The target is a mannitol dehydrogenase C-terminal domain-containing protein from Bacillota. Its site is a largely hydrophobic surface formed by helices and neighbouring loops, with acidic residues around the rim.

Target sequence: MSKNVIIGAGLSGRGYLNRLLYLSKEETVFLDCDESLIRQLRKEPSYTIRFGSEREPLKVDNYTAYTITDERAITNIAQAERIFISVGADHVAELLPFLQAALQERDRRSLDILVAENGIQPSSPLAVLRSDSRIHLSEAVIFCTTLGQCDSLDILSENLDHLPYDSVALGHELPLYGFVQETHFSDLLERKIYTYNCISACIAYLGYEKGYTDYAEAANDIEITEKIKRIAEVINRCITTVYNVSMQEQTAFSEMAIRKFQNRNIKDTVARNVRDVERKLKPEERIRKPLSLMQEQGEYSRELLEVLAAALRYGMKTKELSQDWEKLVDFYTQGMCEEWKQVLHRCK

The starting design is a 90-residue minibinder: MRRRYEFFFSARIYERFLRVLVKRLLRRAEKNDNPEIVVEKLKNLLETLRGFSKEERREIIESLMELIEEEPKDDELKERIFKLLKKFES

This is the structural model for those sequences.
Amino acid sequence: MSKNVIIGAGLSGRGYLNRLLYLSKEETVFLDCDESLIRQLRKEPSYTIRFGSEREPLKVDNYTAYTITDERAITNIAQAERIFISVGADHVAELLPFLQAALQERDRRSLDILVAENGIQPSSPLAVLRSDSRIHLSEAVIFCTTLGQCDSLDILSENLDHLPYDSVALGHELPLYGFVQETHFSDLLERKIYTYNCISACIAYLGYEKGYTDYAEAANDIEITEKIKRIAEVINRCITTVYNVSMQEQTAFSEMAIRKFQNRNIKDTVARNVRDVERKLKPEERIRKPLSLMQEQGEYSRELLEVLAAALRYGMKTKELSQDWEKLVDFYTQGMCEEWKQVLHRCK
Amino acid sequence: MRRRYEFFFSARIYERFLRVLVKRLLRRAEKNDNPEIVVEKLKNLLETLRGFSKEERREIIESLMELIEEEPKDDELKERIFKLLKKFES
Repeated sequence: MSKNVIIGAGLSGRGYLNRLLYLSKEETVFLDCDESLIRQLRKEPSYTIRFGSEREPLKVDNYTAYTITDERAITNIAQAERIFISVGADHVAELLPFLQAALQERDRRSLDILVAENGIQPSSPLAVLRSDSRIHLSEAVIFCTTLGQCDSLDILSENLDHLPYDSVALGHELPLYGFVQETHFSDLLERKIYTYNCISACIAYLGYEKGYTDYAEAANDIEITEKIKRIAEVINRCITTVYNVSMQEQTAFSEMAIRKFQNRNIKDTVARNVRDVERKLKPEERIRKPLSLMQEQGEYSRELLEVLAAALRYGMKTKELSQDWEKLVDFYTQGMCEEWKQVLHRCK
Repeated sequence: MRRRYEFFFSARIYERFLRVLVKRLLRRAEKNDNPEIVVEKLKNLLETLRGFSKEERREIIESLMELIEEEPKDDELKERIFKLLKKFES
């Protein structure tokens, strides 16, 4: 009998990871530090995942739950065949002492640990666990948006059942519905950032300036749609030069991203998508890295520079960034050619 | 309530978790498990504290010392455990 543990019973854990386990006819144990959430999961025999008008709601009942401080949490880790981690990328490191301690209760059976977080090498805080010959540490990437409702376990989810995972790092295939082997996993993560996250930021900051509240309505604005399609064409040329993917494959990837963001069945907001502007403006992030790739390859996107300017104006308006436009441009265009800097200086 | 996507972990939460593990070890020692194995397992648990700040380790170790004082009466094992705890307090 397989035993699956999900550490992190939040939106992705309940709405995506456990959905796929449920559809695999698997049982799940949720572990979380949120005592109220765990009490609710233990009280309610099921929760519902909704997909708007695209798919019938799914009633999920394949679970039990414990707080991370419950003795039964230790027992379930000691008996698990698979652990999935969905706690937020910034919190993965906090799990290391917990896992090290709980794994001492385990016999010699092998254990799969998959970190299902978005970001650069989200499993790296747990890398020391690889010295344990029992442990197969891998990663999965979440493309699926899940949203919650106040005081409810229920989830509003995109209609997506595919979860790529690093099959090379894991060393074997997972016999689970929706889990898809990926042999070039780090490349996929980078392509997602520079395609999906870049387009998402374009929609968010342009939509913010046009006064949109509803994210999908911004994504369907004719002017924004034309701009993001032109940006994607340039990104796709850069991506196919750097990564081992065909133009056909990369074009399909970017078109899937645009369709995802244009899906009116998902009630997402512009406000949620513009947050954390300083982080999103880091050199390796979703706006500046694609610009860097374009410059290195002799490509140009006036539209993406305009998005960078929109993000800077947002940061000024919200006081998250410096109030001096000239200093902002100088700081955020380090490494850019003079022509691009002049475009941004004129965009105030 | 933080229901969306935020997992919150603190030294206080780990302290409570670690107290559960130590109680399990002590119960096995009472059932005549080899005391050397119990002490070695405790040492391995205490090594997990190296990822915490010095102040956090001190607080956790003090909590474990209180736990050991309240638990079973094998004075030799208690003394060995107290010595081990003091090594990790610093």

All structures here are computer models, and every effect on binding is predicted from them rather than measured.

At the start, the binder's first helix lays Tyr14, Phe17 and Leu21 across a patch made of target Ile74, Pro97, Phe98 and Ala101, while its arginines pair with target Glu35, Glu71 and Glu105. The second helix covers the target from Pro97 to Gln104, and the N-terminal loop sets Phe7 among target Ile7, Val87 and Leu95.

The first candidate, Y14F, is predicted to bind far better than the start. In the binder's first helix, Tyr14 rests on target Pro97 and Phe98 and hydrogen-bonds to the Pro97 backbone. Phenylalanine gives up that bond, keeps both neighbours and adds Ala101. The patch probably suits a plain ring better than a hydroxyl that must shed water to enter it. This design becomes the running best.

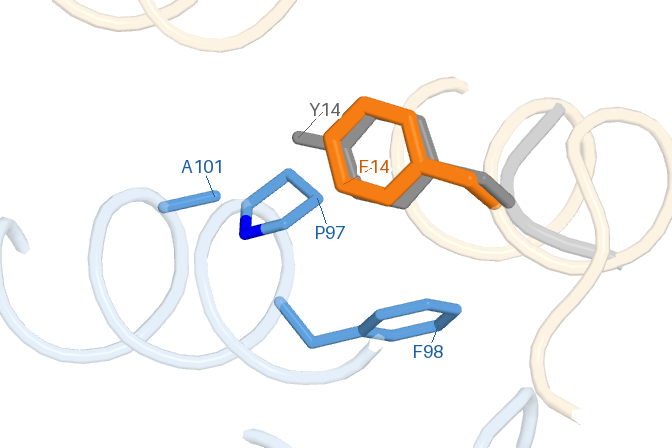
Y14F beside target Pro97, Phe98 and Ala101, with the old side chain in gray, the new one in orange and target residues in blue. Dashes in these pictures mark polar contacts in a single prediction; the discussion ignores those that don't recur across predictions.

F7W/F52L scores far below the running best and is dropped. In the N-terminal loop, Phe7 touches target Cys33 and Asp34, whereas tryptophan spreads over a wider area including Ile7, Val87 and His91. The binder's neighbouring Phe8 and Phe9 lose contacts, however, and leucine at loop position 52 lacks the phenylalanine's hold on target Pro97. Either a crowded loop or that lost packing could be responsible.

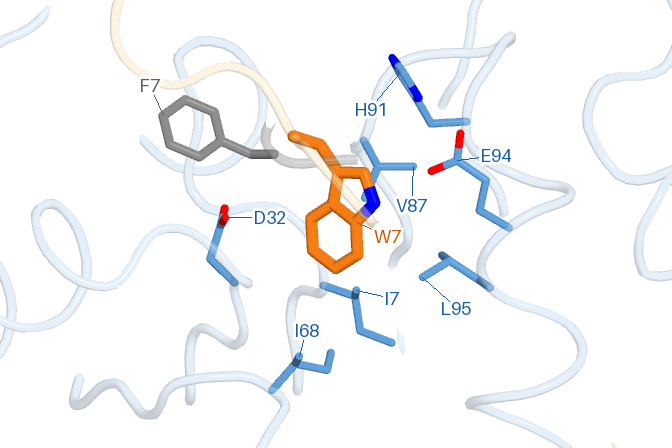
F7W, with the old binder laid onto the new pose, among target Ile7, Asp32, Ile68, Val87, His91, Glu94 and Leu95.

The candidate F8S/F14Y is expected to hurt. Serine removes the loop ring that lies against target His91, and the restored Tyr14 regains its bond to the Pro97 backbone while losing Phe98 and Ala101. This agrees with the earlier preference for phenylalanine, although the serine may contribute. Neither change is kept.

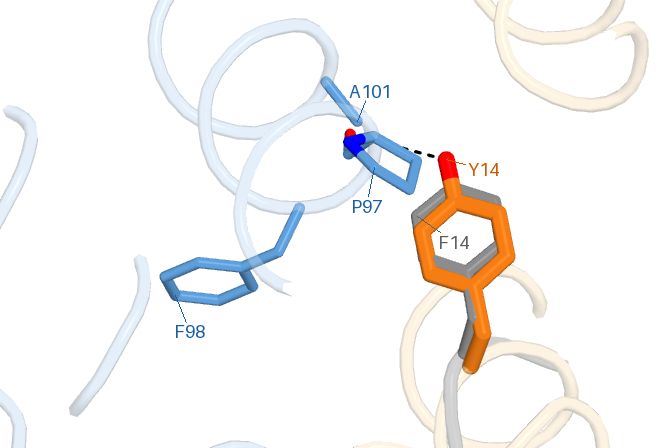
F14Y next to target Pro97, Phe98 and Ala101.

L45F/F52R is predicted to destabilize the complex severely. In the running best, Leu45 of the second helix sits against target Ala101 and Gln104, and Phe52 covers Pro97. The variant cannot be placed reliably, so there are no new contacts to interpret. Extra bulk at 45 or a charge beside the proline may fit poorly, and both changes are discarded.

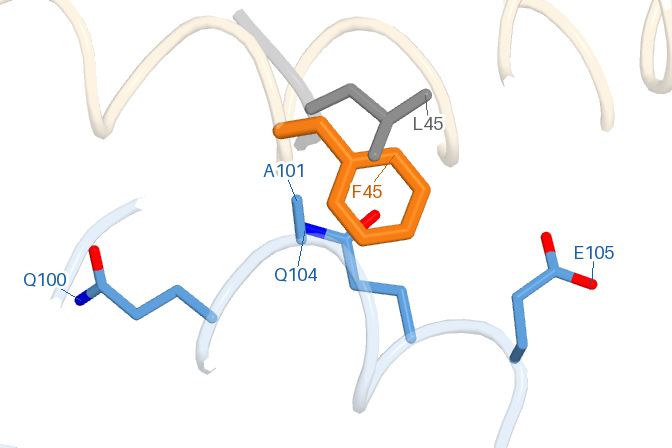
L45F, with the variant laid onto the earlier design's pose, near target Gln100, Ala101, Gln104 and Glu105.

With I13V/T48S, predicted binding is much worse, and the running best stands. Ile13 in the first helix reaches target Cys33 and Phe98, but valine only grazes the surface. Thr48 in the second helix meets target Pro97, Gln100 and Ala101, of which serine retains just Pro97. Each change removes a methyl group, plausibly loosening the fit, and binder Phe14 also slips off Phe98 and Ala101.

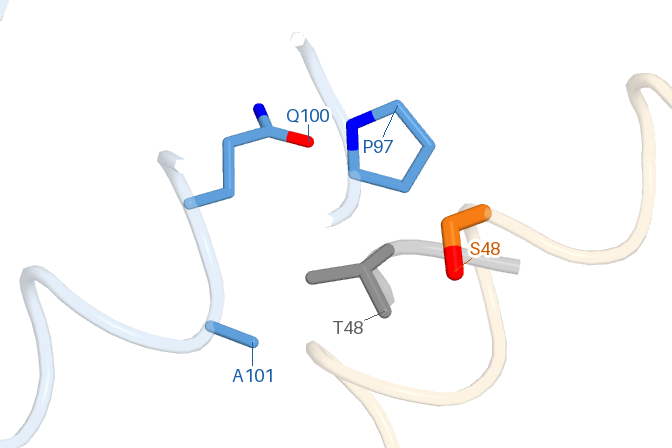
T48S with target Pro97, Gln100 and Ala101.

I13L/R28K is predicted to boost binding. Leu13 lies on target Thr69 in place of Cys33 and Phe98, while position 28, further along the first helix, only brushes target Glu105 as either arginine or lysine. These contacts do not clearly explain the gain or assign it to one change. Both enter the running best.

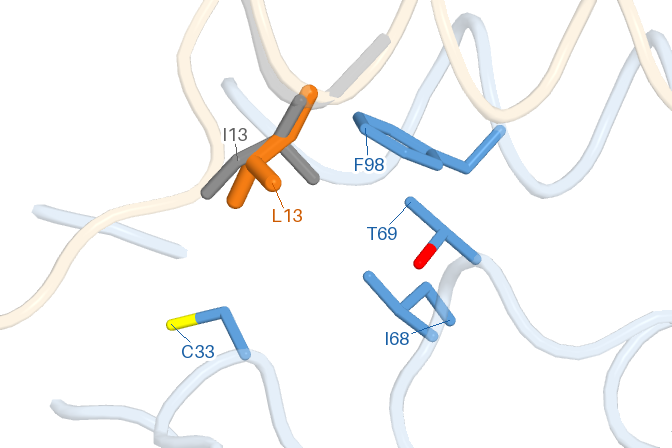
I13L among target Cys33, Ile68, Thr69 and Phe98.

R16E/V20L scores below the running best and is set aside. Both positions are in the first helix. Glutamate at 16 still touches target Thr69, but it loses the arginine's salt bridge to Glu35 and brings negative charge to an acidic rim. Leu20 meets target Glu71 and Ile74 just as valine does, so the charge reversal is the likelier cause, though it is not tested alone.

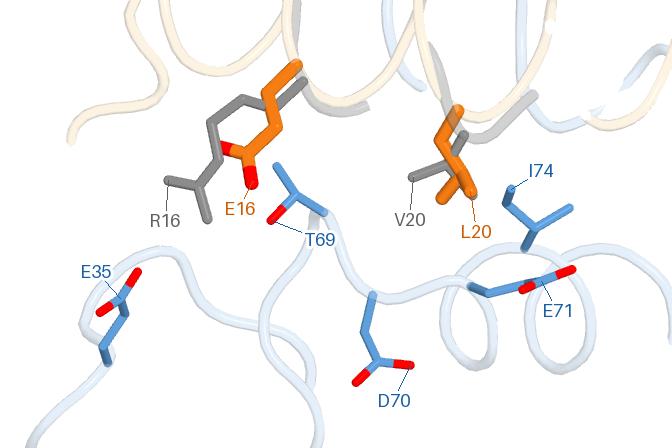
R16E/V20L with target Glu35, Thr69, Asp70, Glu71 and Ile74.

The pair L25I/L45I is expected to help. Leu25 in the first helix has no lasting contact, whereas isoleucine reaches target Glu105. Ile45 stays against target Ala101 and Gln104 but loses a backbone hydrogen bond to the latter. Farther away, binder Tyr5 gains contacts with target Gly10 and Asp32. The β-branched side chains may subtly reseat the helices, and the two are carried forward together.

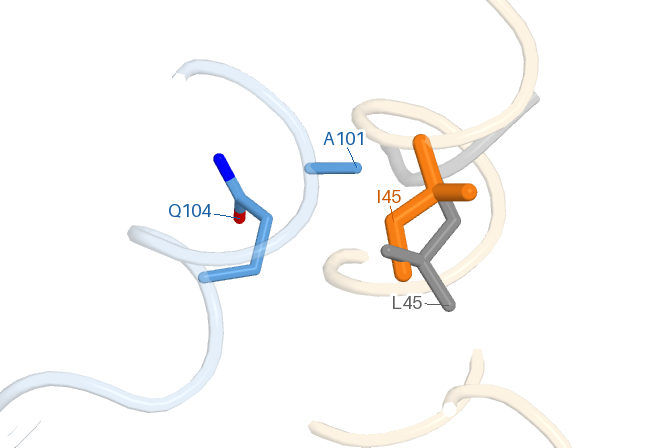
L45I against target Ala101 and Gln104.

L13F/I25Y is predicted to diminish binding sharply. Phe13 touches the same target residues as leucine, Cys33 and Thr69, and Tyr25 even adds a hydrogen bond to target Glu105, so the local contacts do not account for the drop. Binder Phe7 and Phe9 lose some packing, hinting that the larger rings disturb the fit elsewhere. The running best keeps Leu13 and Ile25.

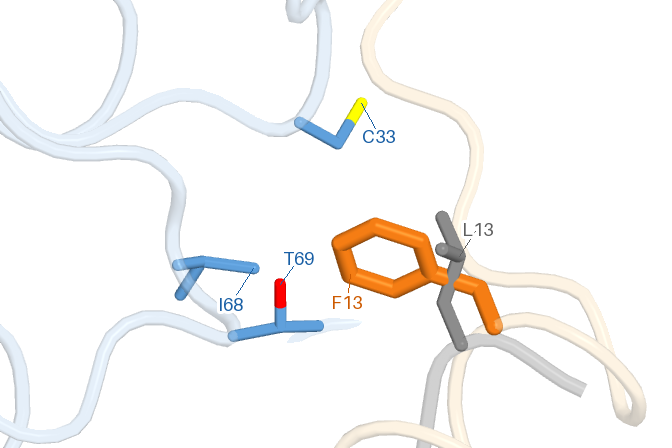
L13F beside target Cys33, Ile68 and Thr69.

The single change R24Q is predicted to bind worse. From the first helix, Arg24 forms salt bridges with target Glu71 and Glu105, hydrogen-bonds to Thr75 and lies along Ile74. Shorter, neutral glutamine makes only glancing contact, which suggests that both reach and positive charge matter here. Arg24 stays.

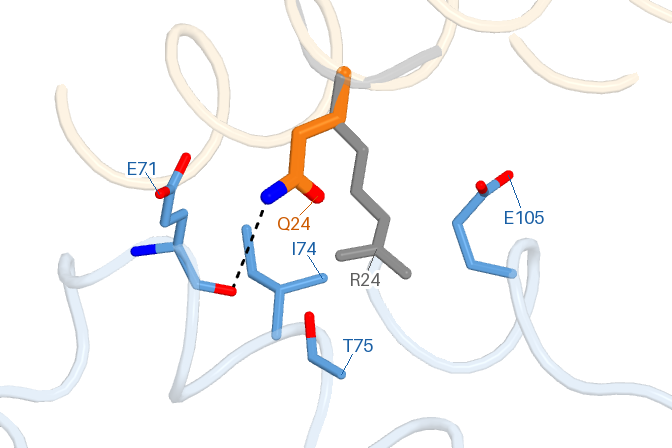
R24Q with target Glu71, Ile74, Thr75 and Glu105.

R2A/K41Y scores far below the running best. Near the binder's N-terminus, alanine removes only a faint contact between Arg2 and target Cys150. In the second helix, Tyr41 trades the lysine's salt bridge with target Glu105 for packing against Gln104. The binder shifts, and its Tyr5 leaves target Gly10 and Asp32. The lost charge pair seems the stronger explanation, and neither change is retained.

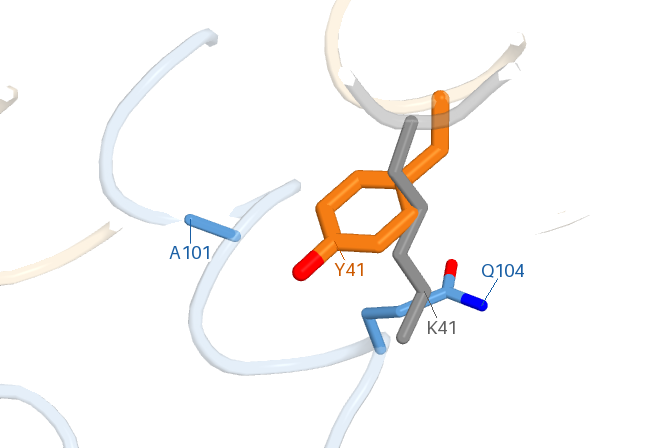
K41Y, with the old binder laid onto the new pose, near target Ala101 and Gln104.

For M1L/K41L, the prediction is a large loss of binding. Position 1 makes no stable contact as either residue. Leu41 settles on target Gln100 and Gln104 without the bridge to Glu105, and the binder again moves. A similar result with a different accompanying change strengthens the case for Lys41, which remains in the running best.

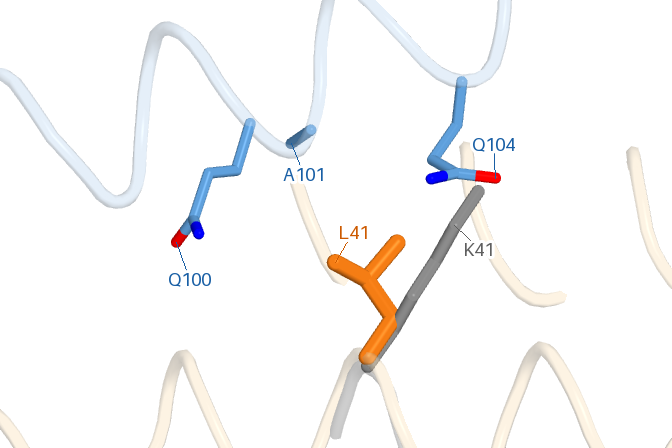
K41L, with the old binder laid onto the new pose, beside target Gln100, Ala101 and Gln104.

F17L is expected to hurt greatly and is not adopted. Phe17, in the first helix, fills the space among target Thr69, Ile74, Phe98, Ala101 and Ala102. Leucine holds only Thr69 and Phe98, and the binder changes position. Hydrophobicity alone appears insufficient, with the breadth of the ring needed to span this patch.

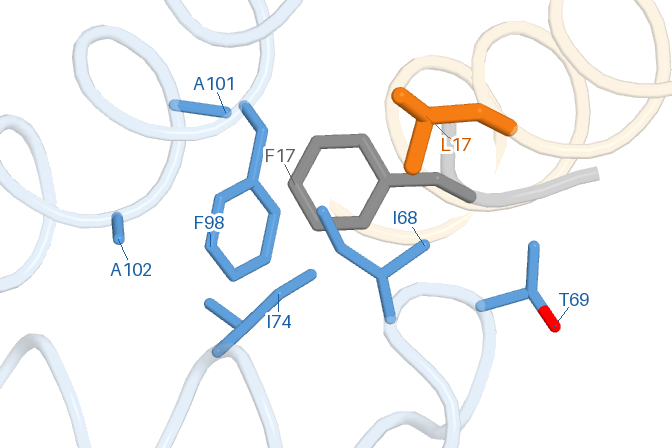
F17L among target Ile68, Thr69, Ile74, Phe98, Ala101 and Ala102.

K41L/I45L is predicted to destabilize the complex strongly, leaving the running best unchanged. It removes the lysine that pairs with target Glu105 and restores leucine at the position facing Ala101 and Gln104. The modelled placement is too uncertain to read contacts from, but the outcome matches the other candidates that replace Lys41.

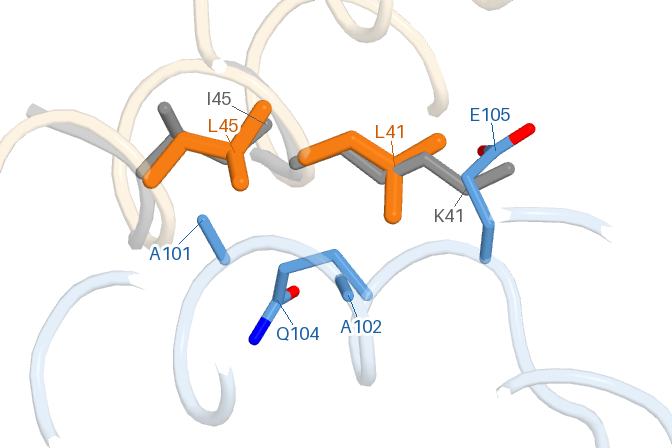
K41L/I45L, with the variant laid onto the earlier design's pose, near target Ala101, Ala102, Gln104 and Glu105.

The best design overall carries I13L/Y14F/L25I/R28K/L45I. It is predicted to bind far better than the start, and its interface is modelled with confidence.

Final sequence: MRRRYEFFFSARLFERFLRVLVKRILRKAEKNDNPEIVVEKLKNILETLRGFSKEERREIIESLMELIEEEPKDDELKERIFKLLKKFES

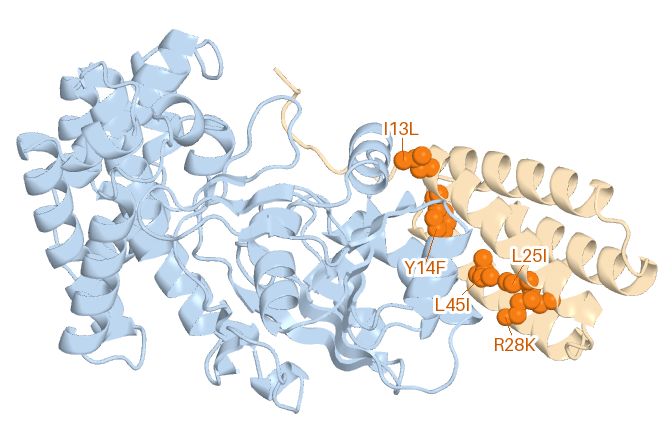
The whole final complex, with the target in pale blue, the binder in pale orange and side chains that differ from the start as orange spheres.

Against this target, the predictions favor an aromatic centre bordered by positive charge. Binder Phe14 and Phe17 cover the patch around target Phe98, and single changes support both: position 14 does better without a hydroxyl, and 17 with its full ring. At the rim, Arg24 spans target Glu71 and Glu105. Evidence from paired changes also favors Lys41 facing Glu105 and Arg16 facing Glu35.

Around that centre, again judging from paired changes, the predictions prefer medium-sized aliphatic side chains (Leu13, Ile25 and Ile45), threonine at 48 and phenylalanines at loop positions 7, 8 and 52. They argue against neutralizing or reversing the charges at 16, 24 and 41, trimming side chains that fit closely, and adding bulkier rings at 7, 13, 25 or 45, even where the new ring makes extra contacts.